# Nanobody substitutions at the interface with a YlxR domain-containing protein

The target was a YlxR domain-containing protein from Chloroflexota.

Target sequence: MKARRSSKQDKIKHVARRTCIACRKIQDKQAMIRIVNTPDGRIEADPGGKKSGRGAYLCKDVGCWEEGLKGNRLEHSLKTGINRESKNNLFNWIKEYLGEI

Starting nanobody, numbered sequentially along the chain: EVQLLESGGGLVQAGDSLRLSCAASGRTFSTLMMGWFRQAPGKEREFVAAIGSGGSLIYYADSVKGRFTISRDNAKNTVYLQMNSLKPEDTAIYYCAAKELGYYGPVSRPEAYDYWGQGTQVTVSS

All structures and effects on binding described here were computed, and none was measured.

## CDR2, CDR3 and the helix around target E66

Design 1 introduced S53R, Y103P and V107I into the binder. S53 had hydrogen-bonded to target E66, Y103 had grazed target K60, and V107 had rested against target I101. Predicted affinity was far lower than for the starting nanobody, which remained the working design. No reliable binding geometry emerged, so the contacts could not show which substitution was responsible.

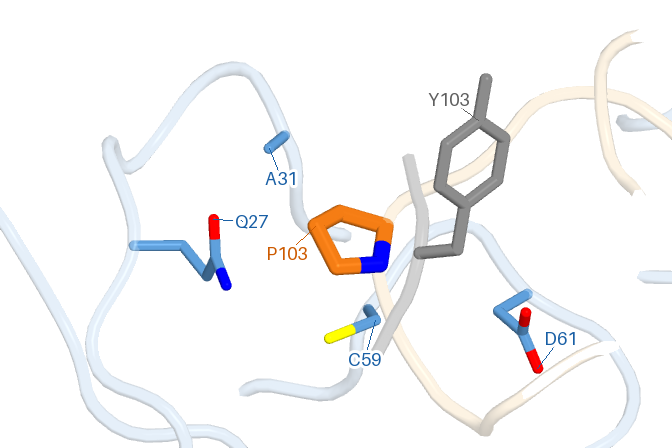
Y103P near target Q27, A31, C59 and D61, with the old side chain gray, the new one orange and target residues blue. Each close-up shows one of several predicted models, with close polar atoms joined by dashes; only those that persist from model to model count as bonds in the text.

Design 2 combined T31I, E100D and L101E. Binder T31 and E100 had only brushed target E67 and D61, respectively, whereas L101 had lain against target C23, G63 and C64 and made a backbone hydrogen bond to target K25. The modelled interaction became much weaker, and the binder could not be placed with confidence. A carboxylate may have been poorly suited to the uncharged patch that leucine had covered.

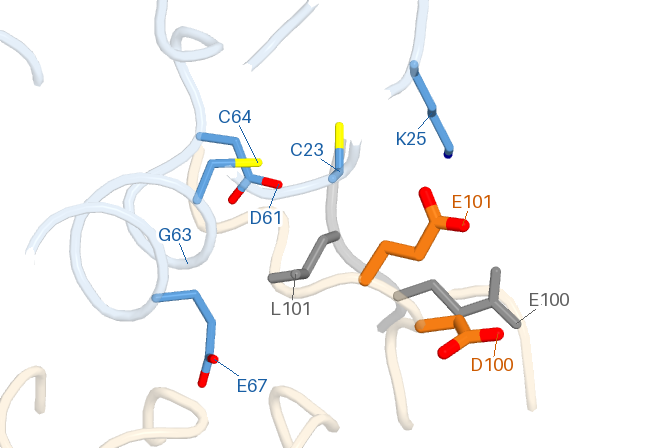
L101E and E100D laid onto the earlier pose, with target C23, K25, D61, G63 and C64.

Design 3 carried G52D, S53N and S56K, all in CDR2. G52 had made no lasting contact, S53 had bonded to target E66, and S56 had lightly touched target E66 and F91. Together these were expected to hurt binding severely. The resulting pose was uncertain, although replacing a flexible glycine could have distorted the loop.

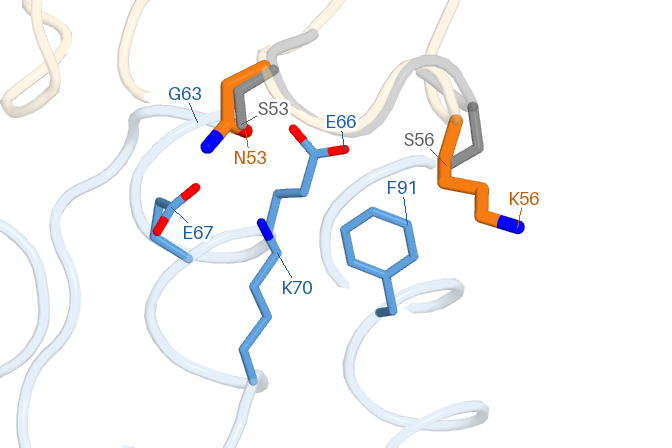
S56K and S53N superimposed on the earlier pose, near target E66, K70 and F91.

Design 4 made the substitutions S53P, G55S and G102L. S53 had bonded to target E66, G55 had lacked a steady partner, and G102 had skimmed target C23, K25, Q27, C59, D61 and C64. Predicted affinity was much lower, with no dependable model of the complex. Proline removed the serine hydroxyl, and leucine may not have fitted the closely surrounded glycine site.

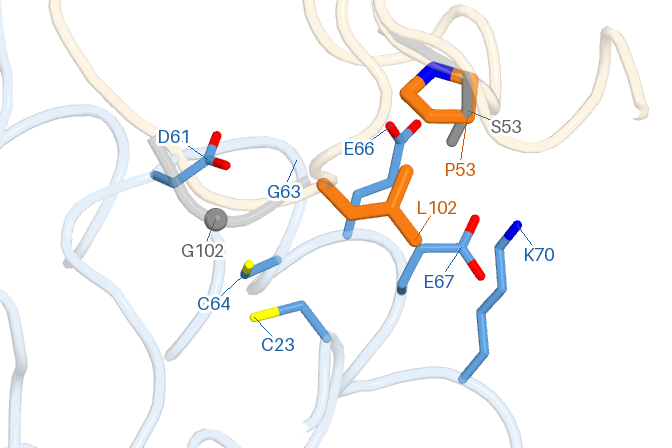
G102L and S53P laid onto the earlier pose, with target C23, D61, C64 and E66.

Design 5 comprised S53V, G54Y and S108L. S53 and the backbone of G54 had hydrogen-bonded to target E66, while S108 had made no persistent contact. The modelled interaction got weaker. In a shifted pose, V53 and Y54 made backbone hydrogen bonds to target E66. Y54 also lay across target E66, E67 and K70 and bonded to that E67, and L108 met target E100. Elsewhere, binder M33 reached target V62 and binder S56 bonded to target E66, but binder L101 left target C64. Covering charged residues with largely nonpolar groups perhaps cost more than the new contacts returned.

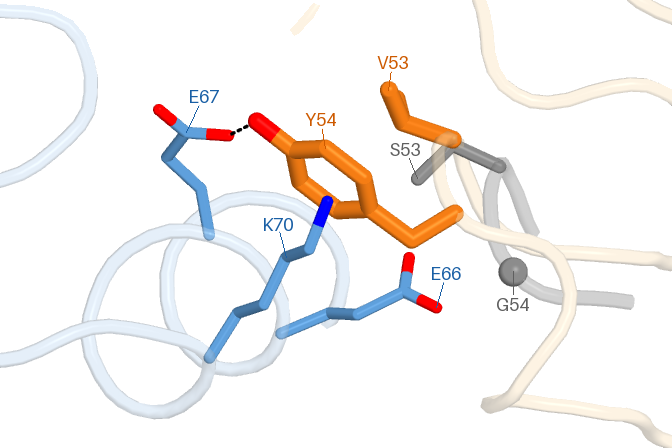
G54Y and S53V beside target E66, E67 and K70.

Design 6 brought together S56D, Y59I and Y103K. S56 had grazed target E66 and F91, Y59 had leaned on target I101, and Y103 had brushed target K60. Predicted affinity was higher, and this became the working design. The pose shifted, setting I59 against target E100 and binder M33 against target V62, while the backbones of binder G55, D56 and L57 bonded to target E66. K103 only skirted target K25, K60 and D61. The added backbone bonding may have outweighed repulsion between D56 and target E66, but no single substitution could be credited.

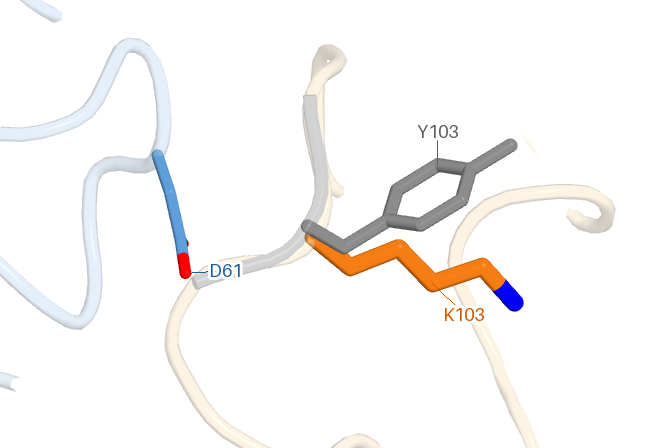
Y103K shown with target D61.

Design 7 applied D56S, L101R and K103Y to design 6. D56 had made a backbone hydrogen bond to the like-charged target E66, and K103 had lightly touched target K25, K60 and D61. L101 had covered target G63, C64 and E67, with its backbone bonded to target K25. The combination was expected to hurt greatly. R101 formed a salt bridge with target D61 but kept only target G63 of leucine's partners. S56 bonded to target E66, and binder V107 and S108 gained bonds to target L98 and G99. However, binder G102 and G105 lost backbone bonds to target Q27 and K60, and binder I59 left target E100. Because the other substitutions restored starting residues, arginine disturbing CDR3 was a plausible cause.

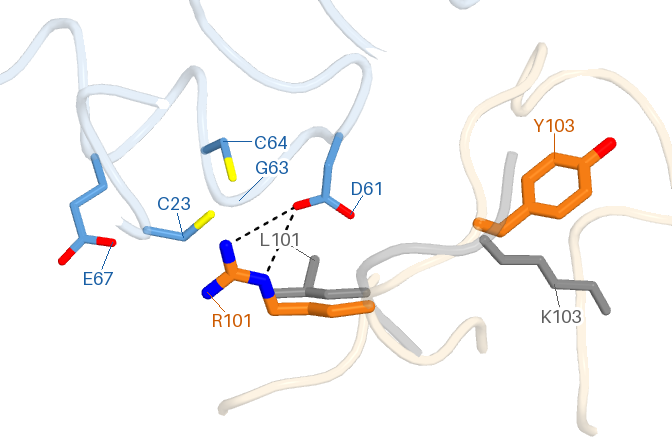
L101R and K103Y near target D61, G63 and C64, with the old binder laid onto the new pose.

## CDR3 and the target's loops

Design 8 contained I59W, G105K and V107N. I59 had contacted target E100, and G105 had paired backbone to backbone with target K60. V107 had sat against target V62 and E100, with a backbone bond to the latter. The modelled interaction was far weaker than in design 6, and its geometry was unresolved. Added bulk at binder positions 59 and 105, or lost nonpolar contact at 107, could each have contributed.

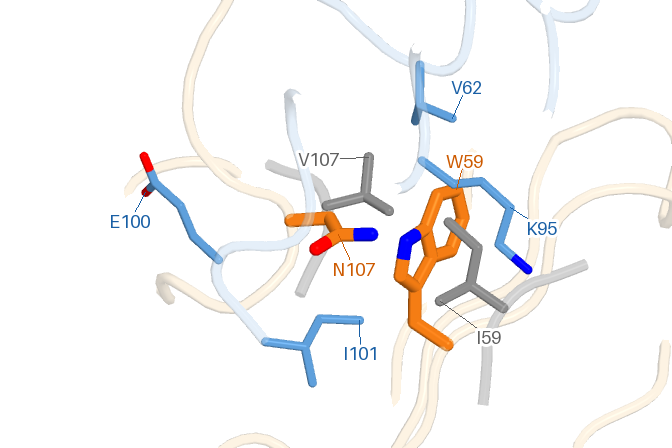
I59W and V107N with target V62, K95, E100 and I101.

Design 9 introduced L57K, K99R and G105D. L57 had nestled against target V62, E66 and F91, K99 had formed a salt bridge with target D61, and G105 had bonded to the backbone of target K60. Much lower predicted affinity followed, without a trustworthy pose. Lysine probably suited the partly hydrophobic surface poorly, and the new aspartate may have been repelled by target D61.

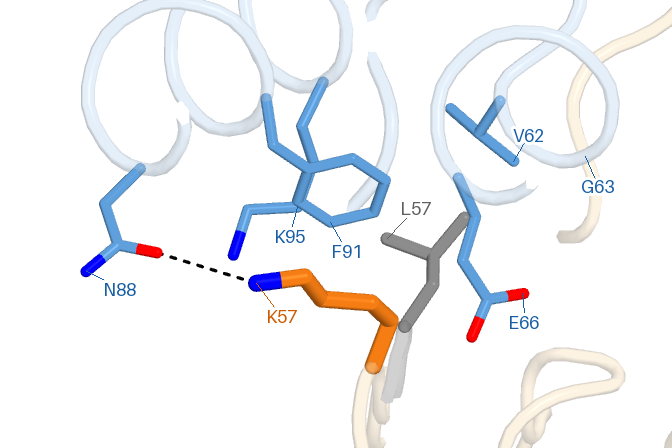
L57K among target V62, E66, F91 and K95.

Design 10 carried G55T, G102Y and V107H. The original residues had all made backbone hydrogen bonds: G55 to target E66, G102 to target Q27 and D61, and V107 to target E100. The set was expected to hurt substantially, and no convincing complex was obtained. As in design 4, a large side chain at binder position 102 may have kept the backbone from approaching the target.

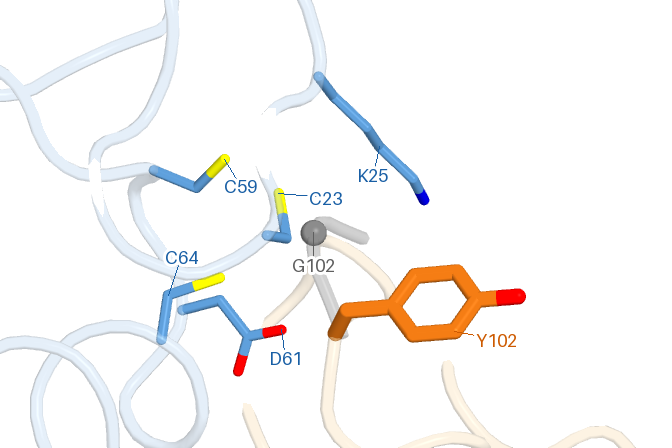
G102Y with target C23, K25, C59, D61 and C64.

Design 11 combined G54K, L101G and P106T. G54 had bonded through its backbone to target E66, L101 had covered target G63, C64 and E67, and P106 had rested on target L98 and E100. The modelled interaction weakened sharply, leaving the binder's placement uncertain. Removing leucine and proline plausibly cost CDR3 both nonpolar surface and rigidity.

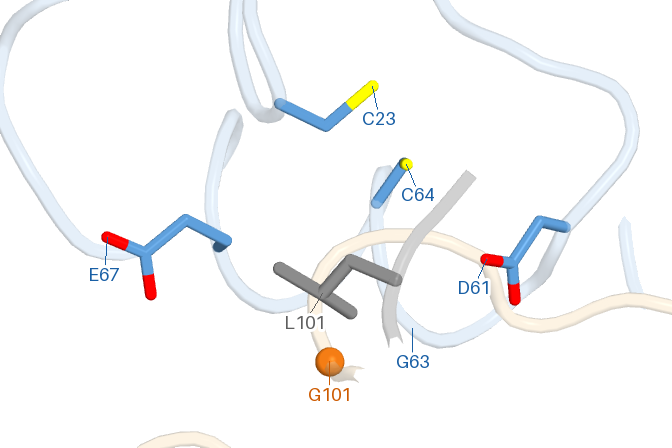
L101G overlaid on the earlier pose, near target C23, G63, C64 and E67.

Design 12 consisted of D56A, L101R and S108Y. The D56 backbone had bonded to target E66, L101 had occupied the patch around target G63 and C64, and S108 had bonded to target E100 through both backbone and side chain. Predicted affinity was far lower. No reliable contacts could be assigned, but the result agreed with design 7 in suggesting that arginine was a poor match for binder position 101.

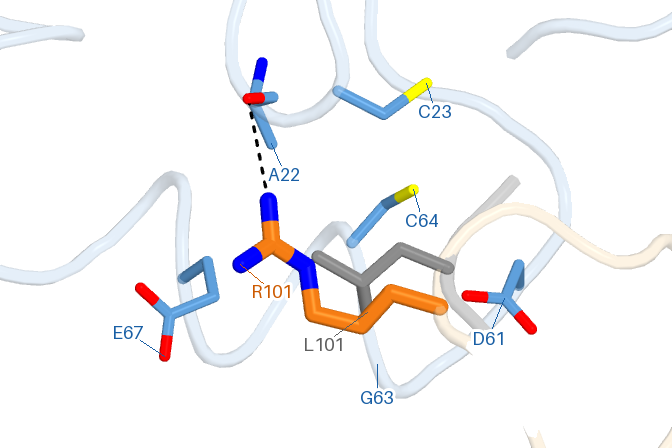
L101R beside target A22, C23, D61, G63, C64 and E67.

## The centre of CDR3 and neighbouring binder loops

Design 13 made the substitutions L57P, G102K and K103R. L57 had contacted target V62, E66 and F91, with a backbone bond to that E66. G102 had bonded to target Q27 and D61, while K103 had only grazed target K25, K60 and D61. These changes were expected to hurt badly and gave no well-defined pose. Proline lacks a backbone amide hydrogen and lysine needs far more room than glycine, so backbone bonding may have suffered in both loops.

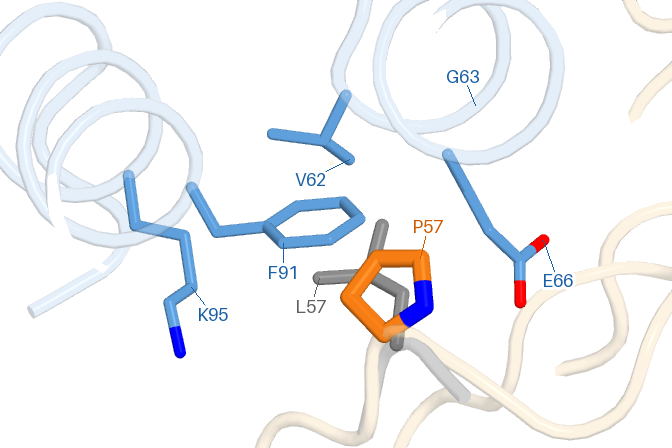
L57P laid onto the earlier pose, with target V62, E66 and F91.

Design 14 introduced D56V, L57G and Y104P. D56 had sat close to the like charge of target E66, L57 had lain against target V62, E66 and F91, and Y104 had leaned on target K60. The modelled interaction got stronger, and this replaced design 6 as the working design. V56 and G57 retained backbone bonds to target E66, and P104 contacted target A31 as well as K60. Relief of charge repulsion or a stiffer CDR3 may have compensated for the lost leucine contacts.

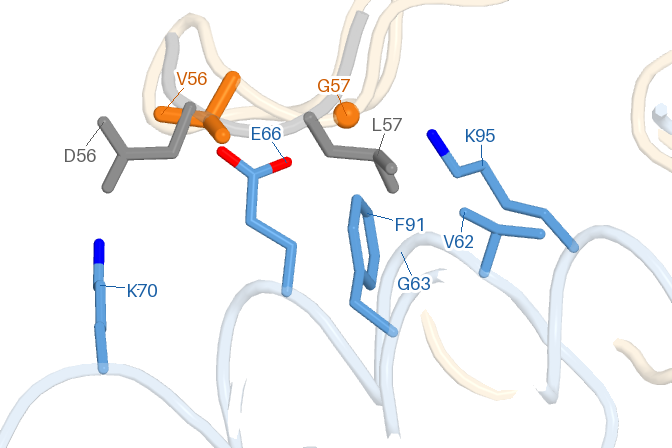
L57G and D56V near target V62, E66, K70 and F91.

Design 15 applied V56D, G57L and L101Y to design 14. V56 and G57 had made backbone bonds to target E66, and L101 had covered target G63, C64 and E67 while bonding to target K25. The substitutions were expected to help, and all were carried into the working design. D56 formed a salt bridge with target K70, though it again lay near target E66. L57 met target V62 and E66, and Y101 lay on target G63 and C64. Binder F47 gained contact with target I101, and binder P106 with target L98 and E100, whereas binder residues 53 to 55 lost hydrogen bonds to target E66 and E67. Since positions 56 and 57 had simply reverted, the advantage over design 6 lay in L101Y and Y104P together, perhaps through better seating of CDR3.

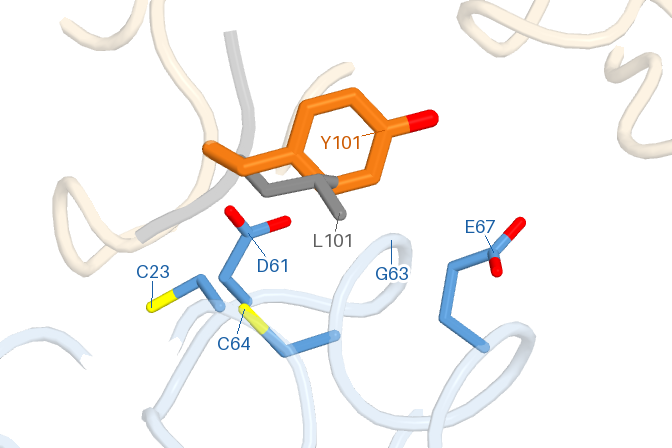
L101Y with target C23, D61, G63, C64 and E67.

Design 16 added M33Y, G102R and P104M to design 15. M33 in CDR1 had brushed target G63, G102 had bonded to target Q27 and D61, and P104 had touched target A31. Predicted affinity dropped far below that of the working design, and the complex could not be modelled confidently. Crowding at binder position 102 was again a candidate cause, alongside loss of the proline's restraint on the loop.

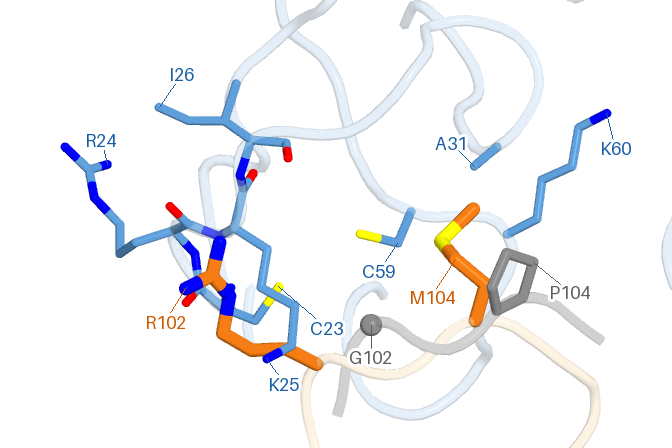
G102R and P104M superimposed on the earlier pose, with target C23, K25, A31, C59 and K60.

Design 17 comprised G102Q, V107R and S108N. G102 had bonded to target Q27 and D61, V107 had rested on target V62 and E100, and S108 had bonded to target E100 and touched target I101. The modelled interaction became much weaker. In a shifted pose, R107 kept valine's contacts and added a salt bridge with target E100, and N108 bonded to the backbone of target G99. Q102 had no steady partner, binder F47 left target I101, and binder D56 moved away from target E66 and K70. The new salt bridge apparently could not make up for the lost anchoring.

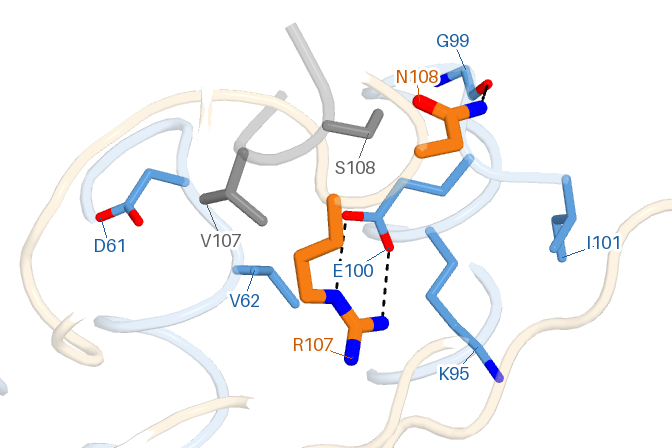
V107R and S108N beside target V62, G99, E100 and I101.

## The interface as a whole

Design 15 was the best overall, with a confidently modelled interface and far higher predicted affinity than the starting nanobody. It retained S56D, Y59I, L101Y, Y103K and Y104P.

Final sequence: EVQLLESGGGLVQAGDSLRLSCAASGRTFSTLMMGWFRQAPGKEREFVAAIGSGGDLIIYADSVKGRFTISRDNAKNTVYLQMNSLKPEDTAIYYCAAKEYGKPGPVSRPEAYDYWGQGTQVTVSS

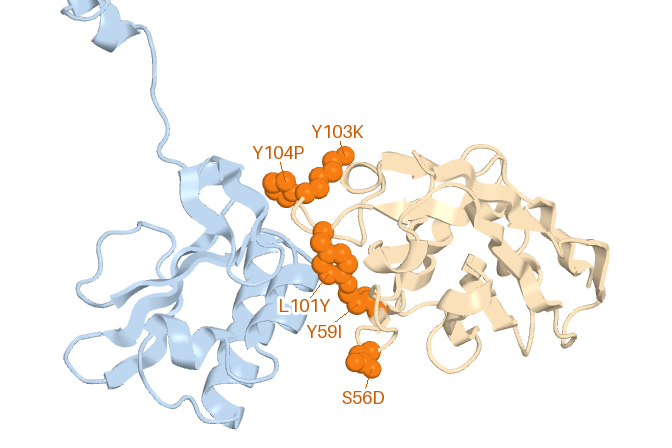
The whole final complex, with the target pale blue, the binder pale orange and side chains that differ from the start as orange spheres.

The predictions favored an interface carried mainly by CDR3, although individual preferences remained inferences because substitutions were always made in groups. Glycine at binder positions 102 and 105 allowed backbone bonds to target Q27, D61 and K60. An uncharged, bulky residue at binder position 101, tyrosine or leucine, covered target G63 and C64, and proline at 104 reached target A31. Binder K99 and E100 supplied complementary charges for target D61 and K25. Nonpolar binder F47, I59, P106 and V107, together with the small hydrogen-bonding S108, engaged the target's C-terminal residues.

CDR2 appeared more adaptable at positions 56 and 57, where aspartate with leucine and valine with glycine each featured in working designs. The predictions disfavored every combination that replaced binder S53, G102, G105 or V107, or that put a charged residue or glycine at binder position 101. They also gave no support to gaining a salt bridge at the expense of CDR3's backbone hydrogen bonds.